The target is a DUF721 domain-containing protein from Salinivirgaceae, possibly a single domain of it: MRRSNESSLGDLIDNWLKNHDKRSPIVKAHVVNRWEDFVGKMAARYTDYVKFDGDKLIVKMKSAVARRELEMIKTPLIEKINQEAGSEVVADIEFSS

The starting binder is a nanobody (VHH): QVQLVESGGGLVQAGGSLRLSCAASRRDSSIFYMAWFRQAPGKEREFVAKIYLSIGSTTYGDSVKGRFTISRDKGKNTVYLQMDSLKPEDTAVYYCAARDWVEVGGLLGRKDYWGQGTQVTVSS

The site is mostly helical, covering target residues 36 to 46 and parts of the stretch from 63 to 80. The nanobody's CDR2 lies against the target's Phe38, Val39, Ile73, Pro76, Leu77 and Lys80, while CDR3 covers Met42, Tyr46, Ser63, Val65 and Ala66. The target's Glu69 meets Phe32 from CDR1 and forms salt bridges with Arg99 and Arg110 from CDR3. Residues are numbered sequentially along each chain, without an antibody numbering scheme.

All the structures and binding outcomes here come from computation, and none has been measured. Each step makes substitutions in the nanobody and is compared with the parent sequence, meaning the best design up to that point.

What does R110K do? The binder's Arg110 rests against the target's Val65 and pairs with Glu69, close to the like charge of Arg68. The modelled interaction gets much weaker, and no reliable binding pose emerges. Lysine keeps the charge, so charge alone seems insufficient here, and the shape or hydrogen bonding of the side chain may matter.

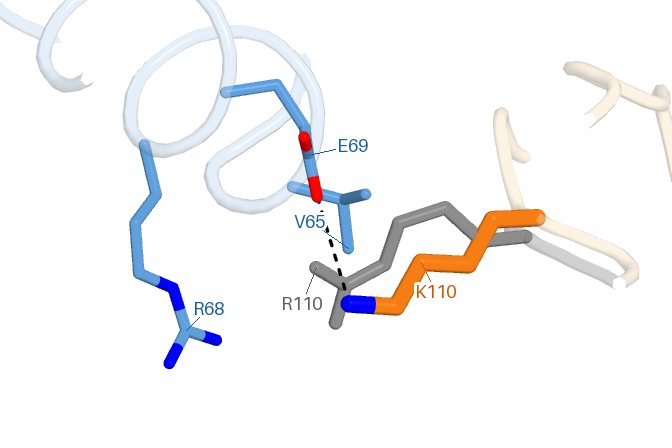
R110K beside the target's Val65, Arg68 and Glu69, with the old side chain in gray, the new one in orange and target residues in blue. Each close-up shows one of several predicted models, with close polar atoms joined by dashes; only those that persist from model to model count as bonds in the text.

How does L108A fare? The binder's Leu108 sits against the target's Tyr46 and Ser63. The substitution is expected to hurt. Alanine still reaches Tyr46 but loses Ser63. Elsewhere, the binder's Ser54, Ile55 and Trp101 lose contacts with the target's Phe38, Leu77 and Val65, respectively, which suggests that leucine helps seat the whole nanobody.

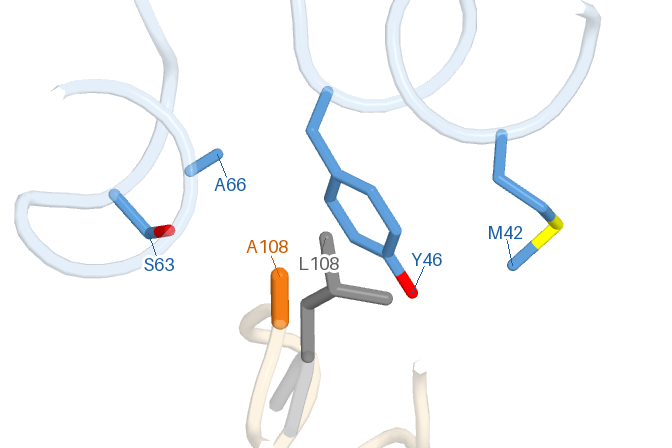
L108A with the target's Met42, Tyr46, Ser63 and Ala66.

What happens with S54N? The binder's Ser54 hydrogen bonds to the backbone of the target's Phe38 and touches Val39. This substitution is predicted to stabilize the complex. Asparagine only grazes the target from Asp37 to Gly40, so the contacts do not explain the gain. The S54N design becomes the parent sequence.

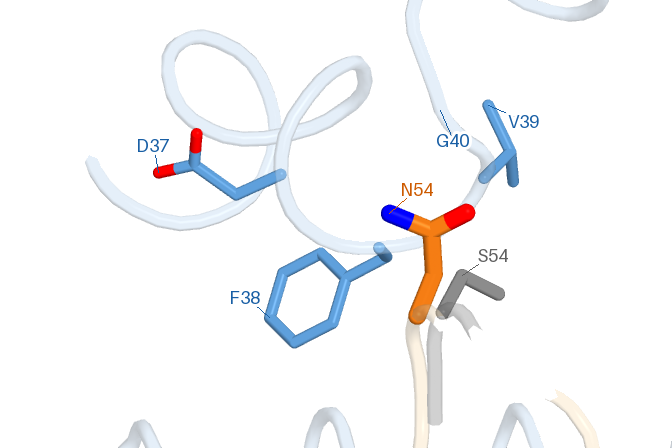
S54N next to the target's Asp37, Phe38, Val39 and Gly40.

What about S29G/F32N, both in CDR1? In the current parent, Ser29 brushes the target's Lys41, and Phe32 lies against its Glu69, Leu70 and Ile73. The pair is computed to be strongly unfavorable. Gly29 still skims Lys41, and Asn32 hydrogen bonds to Glu69 but leaves Leu70 and Ile73. Lost hydrophobic contact is a plausible cause, though glycine could also loosen the loop.

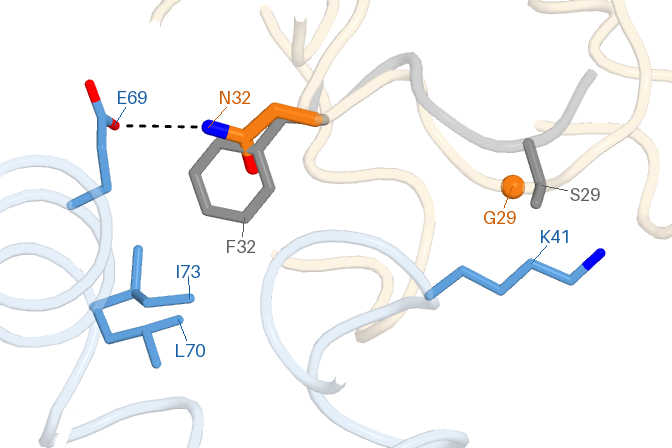
S29G/F32N with the target's Lys41, Glu69, Leu70 and Ile73.

Where does I55Q/R110Y lead? The binder's Ile55 nestles among the target's Phe38, Pro76, Leu77 and Lys80, while Arg110 meets Val65 and Glu69. The variant is expected to be a much weaker binder and has no dependable pose. Glutamine brings a polar group to a greasy patch, and tyrosine cannot form a salt bridge. Either could be responsible.

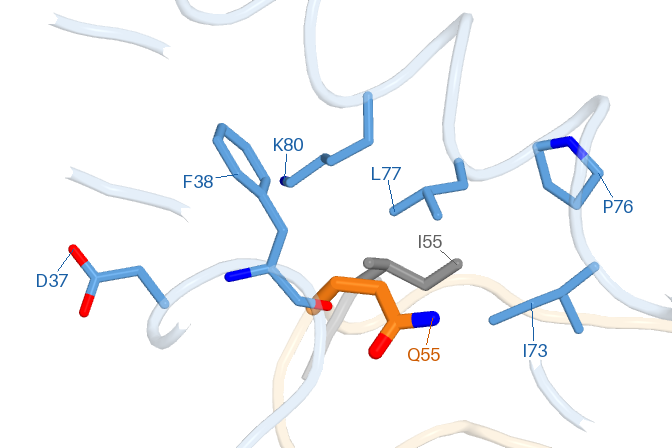
I55Q among the target's Phe38, Ile73, Pro76, Leu77 and Lys80.

What is the effect of Y52L? The binder's Tyr52 leans on the target's Ile73. Predicted binding stays about the same, so the parent sequence is kept. Leucine also contacts Ile73, suggesting that an aromatic ring is optional here. Nearby, the binder's Asn54 gains a hydrogen bond to the backbone of the target's Val39, while Ile55 and Ser57 slip away from the target's Leu77 and Pro76.

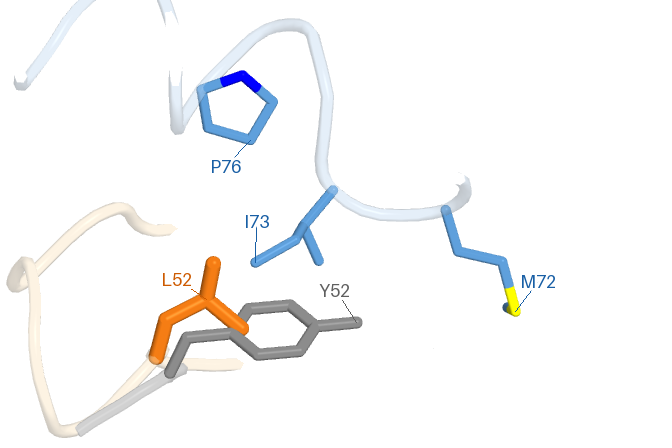
Y52L beside the target's Met72, Ile73 and Pro76.

How does S29Y/R110K compare? The binder's Ser29 has only a glancing contact with the target's Lys41, and Arg110 engages Val65 and Glu69. The modelled interaction gets weaker. Tyr29 finds no lasting contact, while Lys110 keeps both Val65 and the salt bridge to Glu69. The substitutions cannot be separated, but as with R110K alone, keeping the positive charge is not enough to preserve predicted binding.

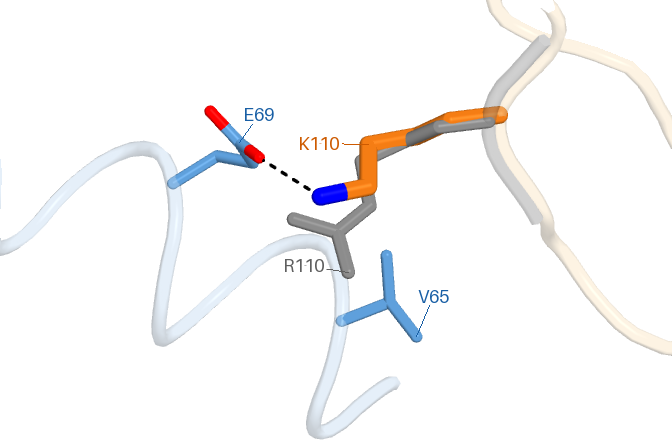
R110K with the target's Val65 and Glu69.

What does R110H bring? It replaces the same binder arginine, with its contact to the target's Val65 and its salt bridge to Glu69. The substitution is predicted to destabilize the complex. Histidine touches Glu69 without a salt bridge and misses Val65. Its short, largely uncharged side chain may be poorly shaped to serve both residues.

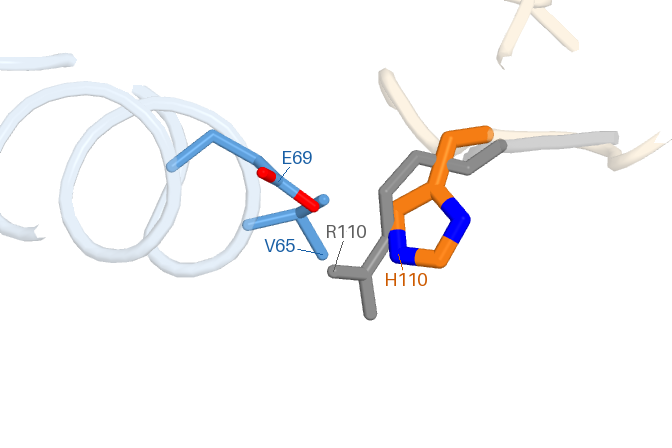
R110H near the target's Val65 and Glu69.

What follows from I55D? The binder's Ile55 contacts the target's Phe38, Pro76, Leu77 and Lys80. This substitution is expected to hurt badly, and the nanobody no longer settles into a convincing pose. Pairing with Lys80 might look attractive, but aspartate probably pays heavily for taking a charge out of water and into mostly nonpolar surroundings.

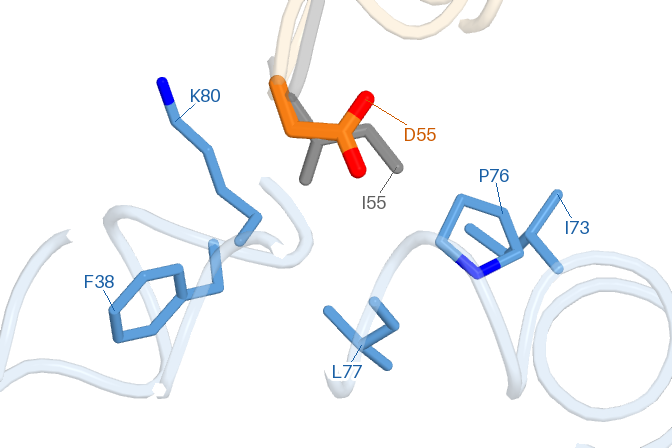
I55D laid onto the parent's pose, with the target's Phe38, Ile73, Pro76, Leu77 and Lys80.

And L108I? The binder's leucine, which touches the target's Tyr46 and Ser63, is exchanged for its isomer. The change is computed to be highly unfavorable. Isoleucine keeps Tyr46 but trades Ser63 for Met42, and the binder's Asn54 picks up a hydrogen bond to the backbone of the target's Val39. These shifts hardly explain so large a loss. Isoleucine branches closer to the backbone, so the position may demand a particular shape.

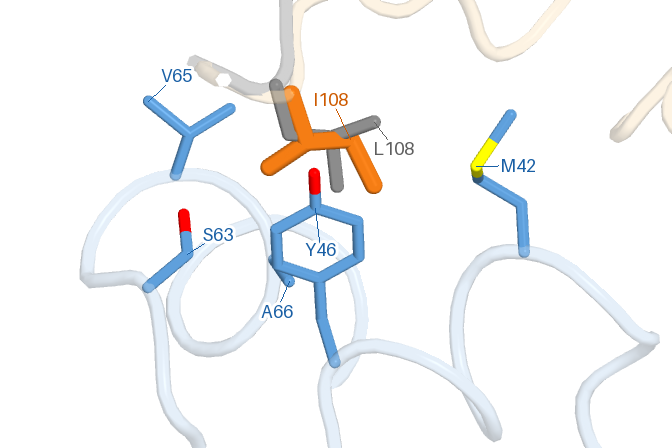
L108I with the target's Met42, Tyr46, Ser63, Val65 and Ala66.

What comes of S57Y/R110Q? The binder's Ser57 touches the target's Pro76, and Arg110 pairs with Glu69 and lies on Val65, near Arg68. The modelled interaction gets much stronger. Tyr57 covers Ile73 as well as Pro76, and Gln110 keeps Val65 while hydrogen bonding to Glu69. The binder's Asn54 also gains a hydrogen bond to the backbone of the target's Asp37.

The ring probably buries more nonpolar surface, and glutamine may satisfy Glu69 without repelling Arg68. Neither substitution is tested alone, so the credit belongs to the pair. Both join S54N in the parent sequence.

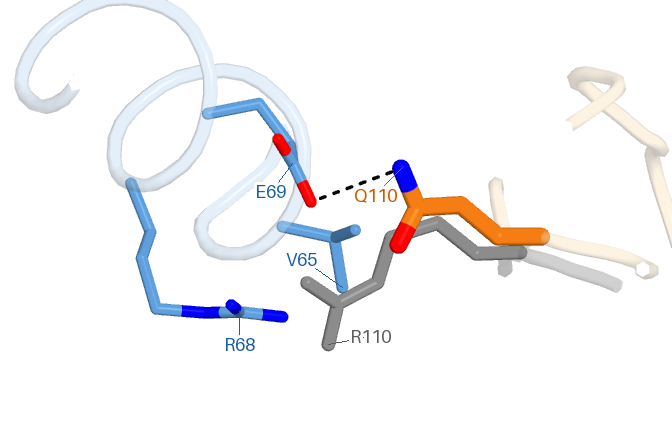
R110Q beside the target's Val65, Arg68 and Glu69.

How does Y57R/L108K play out? The binder's Tyr57 spans the target's Ile73 and Pro76, and Leu108 meets Tyr46 and Ser63. The pair is predicted to destabilize the complex severely, leaving the pose uncertain. Both substitutions put positive charges against uncharged surfaces, and Lys108 may also be repelled by the target's Arg45. Their separate effects are unknown.

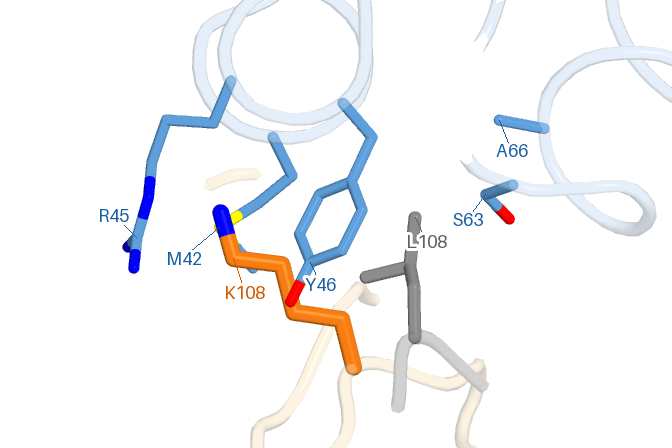
L108K laid onto the parent's pose, with the target's Met42, Arg45, Tyr46, Ser63 and Ala66.

What does Y52K/I55V do in CDR2? Tyr52 rests on the target's Ile73, and Ile55 on its Phe38, Pro76, Leu77 and Lys80. A far weaker binder is expected, with no well-defined pose. Lysine brings a charge to a hydrophobic contact, and valine, one carbon shorter than isoleucine, may leave a gap. The loss could come from either or both.

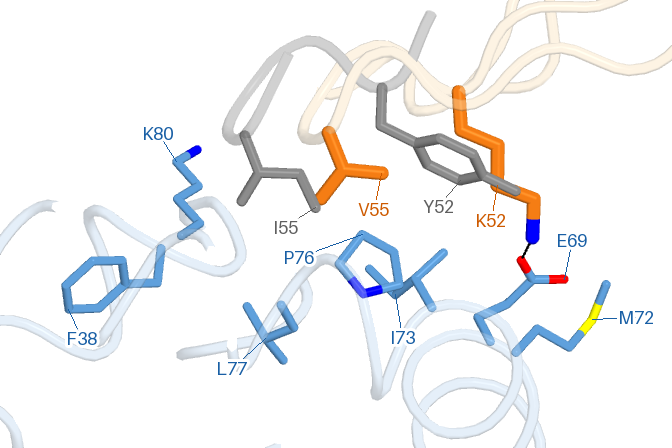
Y52K/I55V with the target's Phe38, Ile73, Pro76, Leu77 and Lys80.

What is the result of Y57S/E103G? The binder's Tyr57 contacts the target's Ile73 and Pro76. Its Glu103 forms a salt bridge with the target's Arg45 and both presses against and hydrogen bonds to Tyr46. The modelled interaction gets far weaker, and no trustworthy pose remains. Earlier designs dock with Ser57, which casts suspicion on losing the glutamate, but those also have Arg110, so the cause is not isolated.

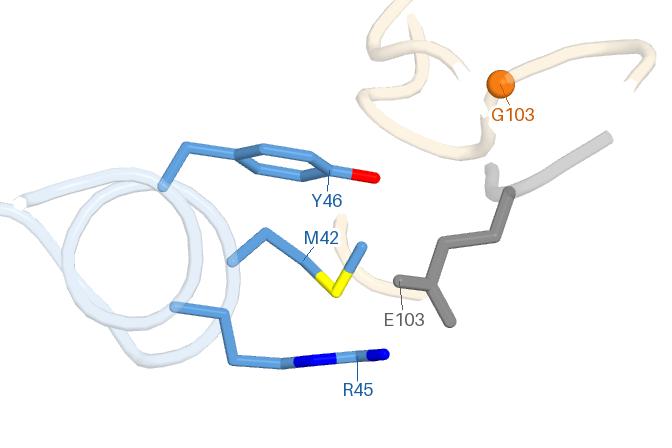
E103G near the target's Met42, Arg45 and Tyr46.

What difference does F32L make? The binder's Phe32 lies across the target's Glu69, Leu70 and Ile73. The computed interaction is essentially unchanged, and the parent sequence stays. Leucine retains only Glu69, and the binder's Asn54 loses its hydrogen bond to the target's Asp37. Those lost contacts therefore look dispensable, at least while position 32 holds a sizeable hydrophobic side chain.

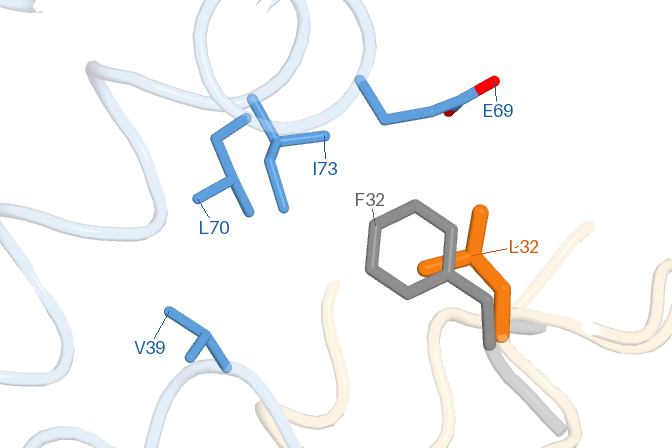
F32L with the target's Val39, Glu69, Leu70 and Ile73.

How does I55T/L108F turn out? The binder's Ile55 sits by the target's Phe38, Pro76, Leu77 and Lys80, and Leu108 by Tyr46 and Ser63. The combination is computed to be very unfavorable and yields no clear pose. Threonine is smaller and more polar than isoleucine, while phenylalanine may crowd the space that leucine fills. Both positions are sensitive to single substitutions, so either could be at fault.

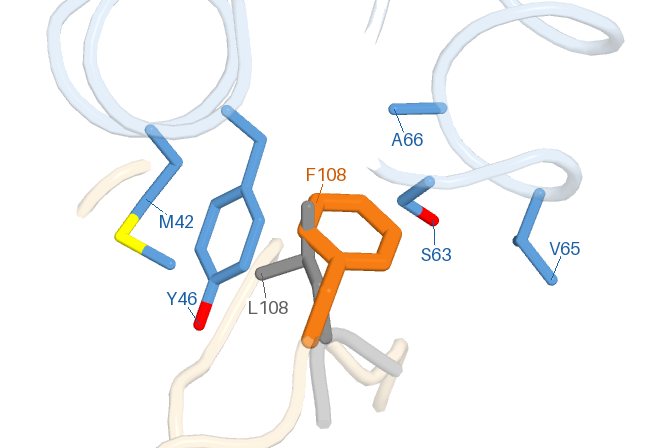
L108F among the target's Met42, Tyr46, Ser63, Val65 and Ala66.

What happens in CDR3 with G106I/L108Y? Gly106 just skims the target's Tyr46, and Leu108 contacts both Tyr46 and Ser63. These substitutions are expected to hurt greatly, and the nanobody's placement becomes unreliable. The added bulk may not fit, or the loop may need glycine's flexibility to hold its shape.

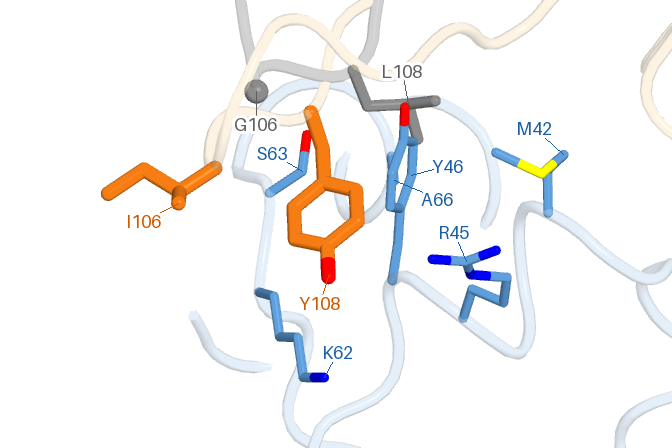
G106I/L108Y with the target's Met42, Arg45, Tyr46, Lys62, Ser63 and Ala66.

What about F32T/Y52L? The binder's Phe32 touches the target's Glu69, Leu70 and Ile73, and Tyr52 also meets Ile73. The pair is predicted to destabilize the complex sharply. Thr32 makes no persistent contact, while Leu52 stays on Ile73. The binder's Tyr57 loses Ile73, and Asn54 moves its hydrogen bond from the backbone of the target's Asp37 to that of Val39. Y52L alone is neutral in an earlier parent, so threonine is the likelier cause, although shrinking both rings together may also matter.

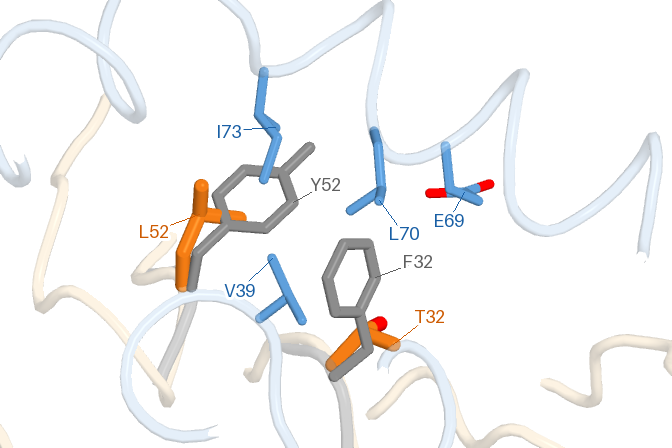
F32T/Y52L with the target's Val39, Glu69, Leu70 and Ile73.

The best design overall carries S54N/S57Y/R110Q. It has a confidently modelled interface and is expected to be a much stronger binder than the starting nanobody.

Its sequence is: QVQLVESGGGLVQAGGSLRLSCAASRRDSSIFYMAWFRQAPGKEREFVAKIYLNIGYTTYGDSVKGRFTISRDKGKNTVYLQMDSLKPEDTAVYYCAARDWVEVGGLLGQKDYWGQGTQVTVSS

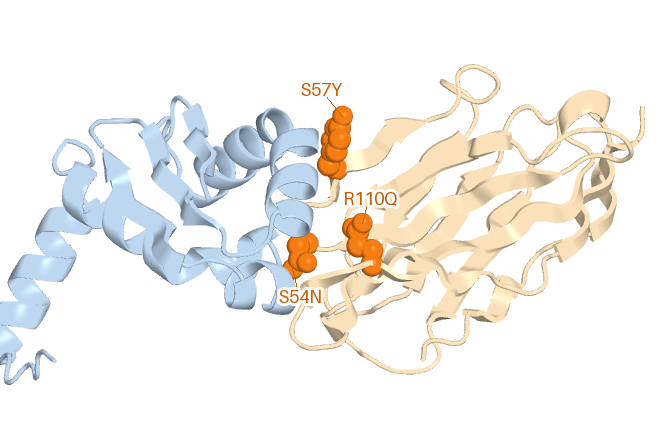
The final complex, with the target in pale blue, the binder in pale orange and the side chains that differ from the start as orange spheres.

Against this target, the predictions favor hydrophobic cover for the patch formed by Phe38, Ile73, Pro76 and Leu77. The binder supplies it through Ile55, Tyr57 and positions 32 and 52, where either the aromatic residue or leucine serves, with leucine tolerated at each separately. Asparagine is preferred to serine at binder position 54, beside the target's backbone around Asp37.

In CDR3, the predictions favor leucine specifically at 108, against the target's Tyr46 and Ser63. The best design also keeps Glu103 paired with the target's Arg45 and Tyr46, and Trp101 across its Met42, Val65, Ala66 and Glu69. That glutamate, Glu69, takes a salt bridge from the binder's Arg99 and a hydrogen bond from the neutral Gln110, which is favored in combination with Tyr57. Trp101 and Arg99 are never varied, so their importance is inferred from contacts alone.

The predictions argue against replacing Ile55, especially with a charge, against resizing or reshaping Leu108, and against lysine or histidine at 110. With less certainty, since the evidence comes from paired substitutions, they also discourage small polar residues at 32, positive charges at 52 or 57, glycine at 103 and added bulk at 106.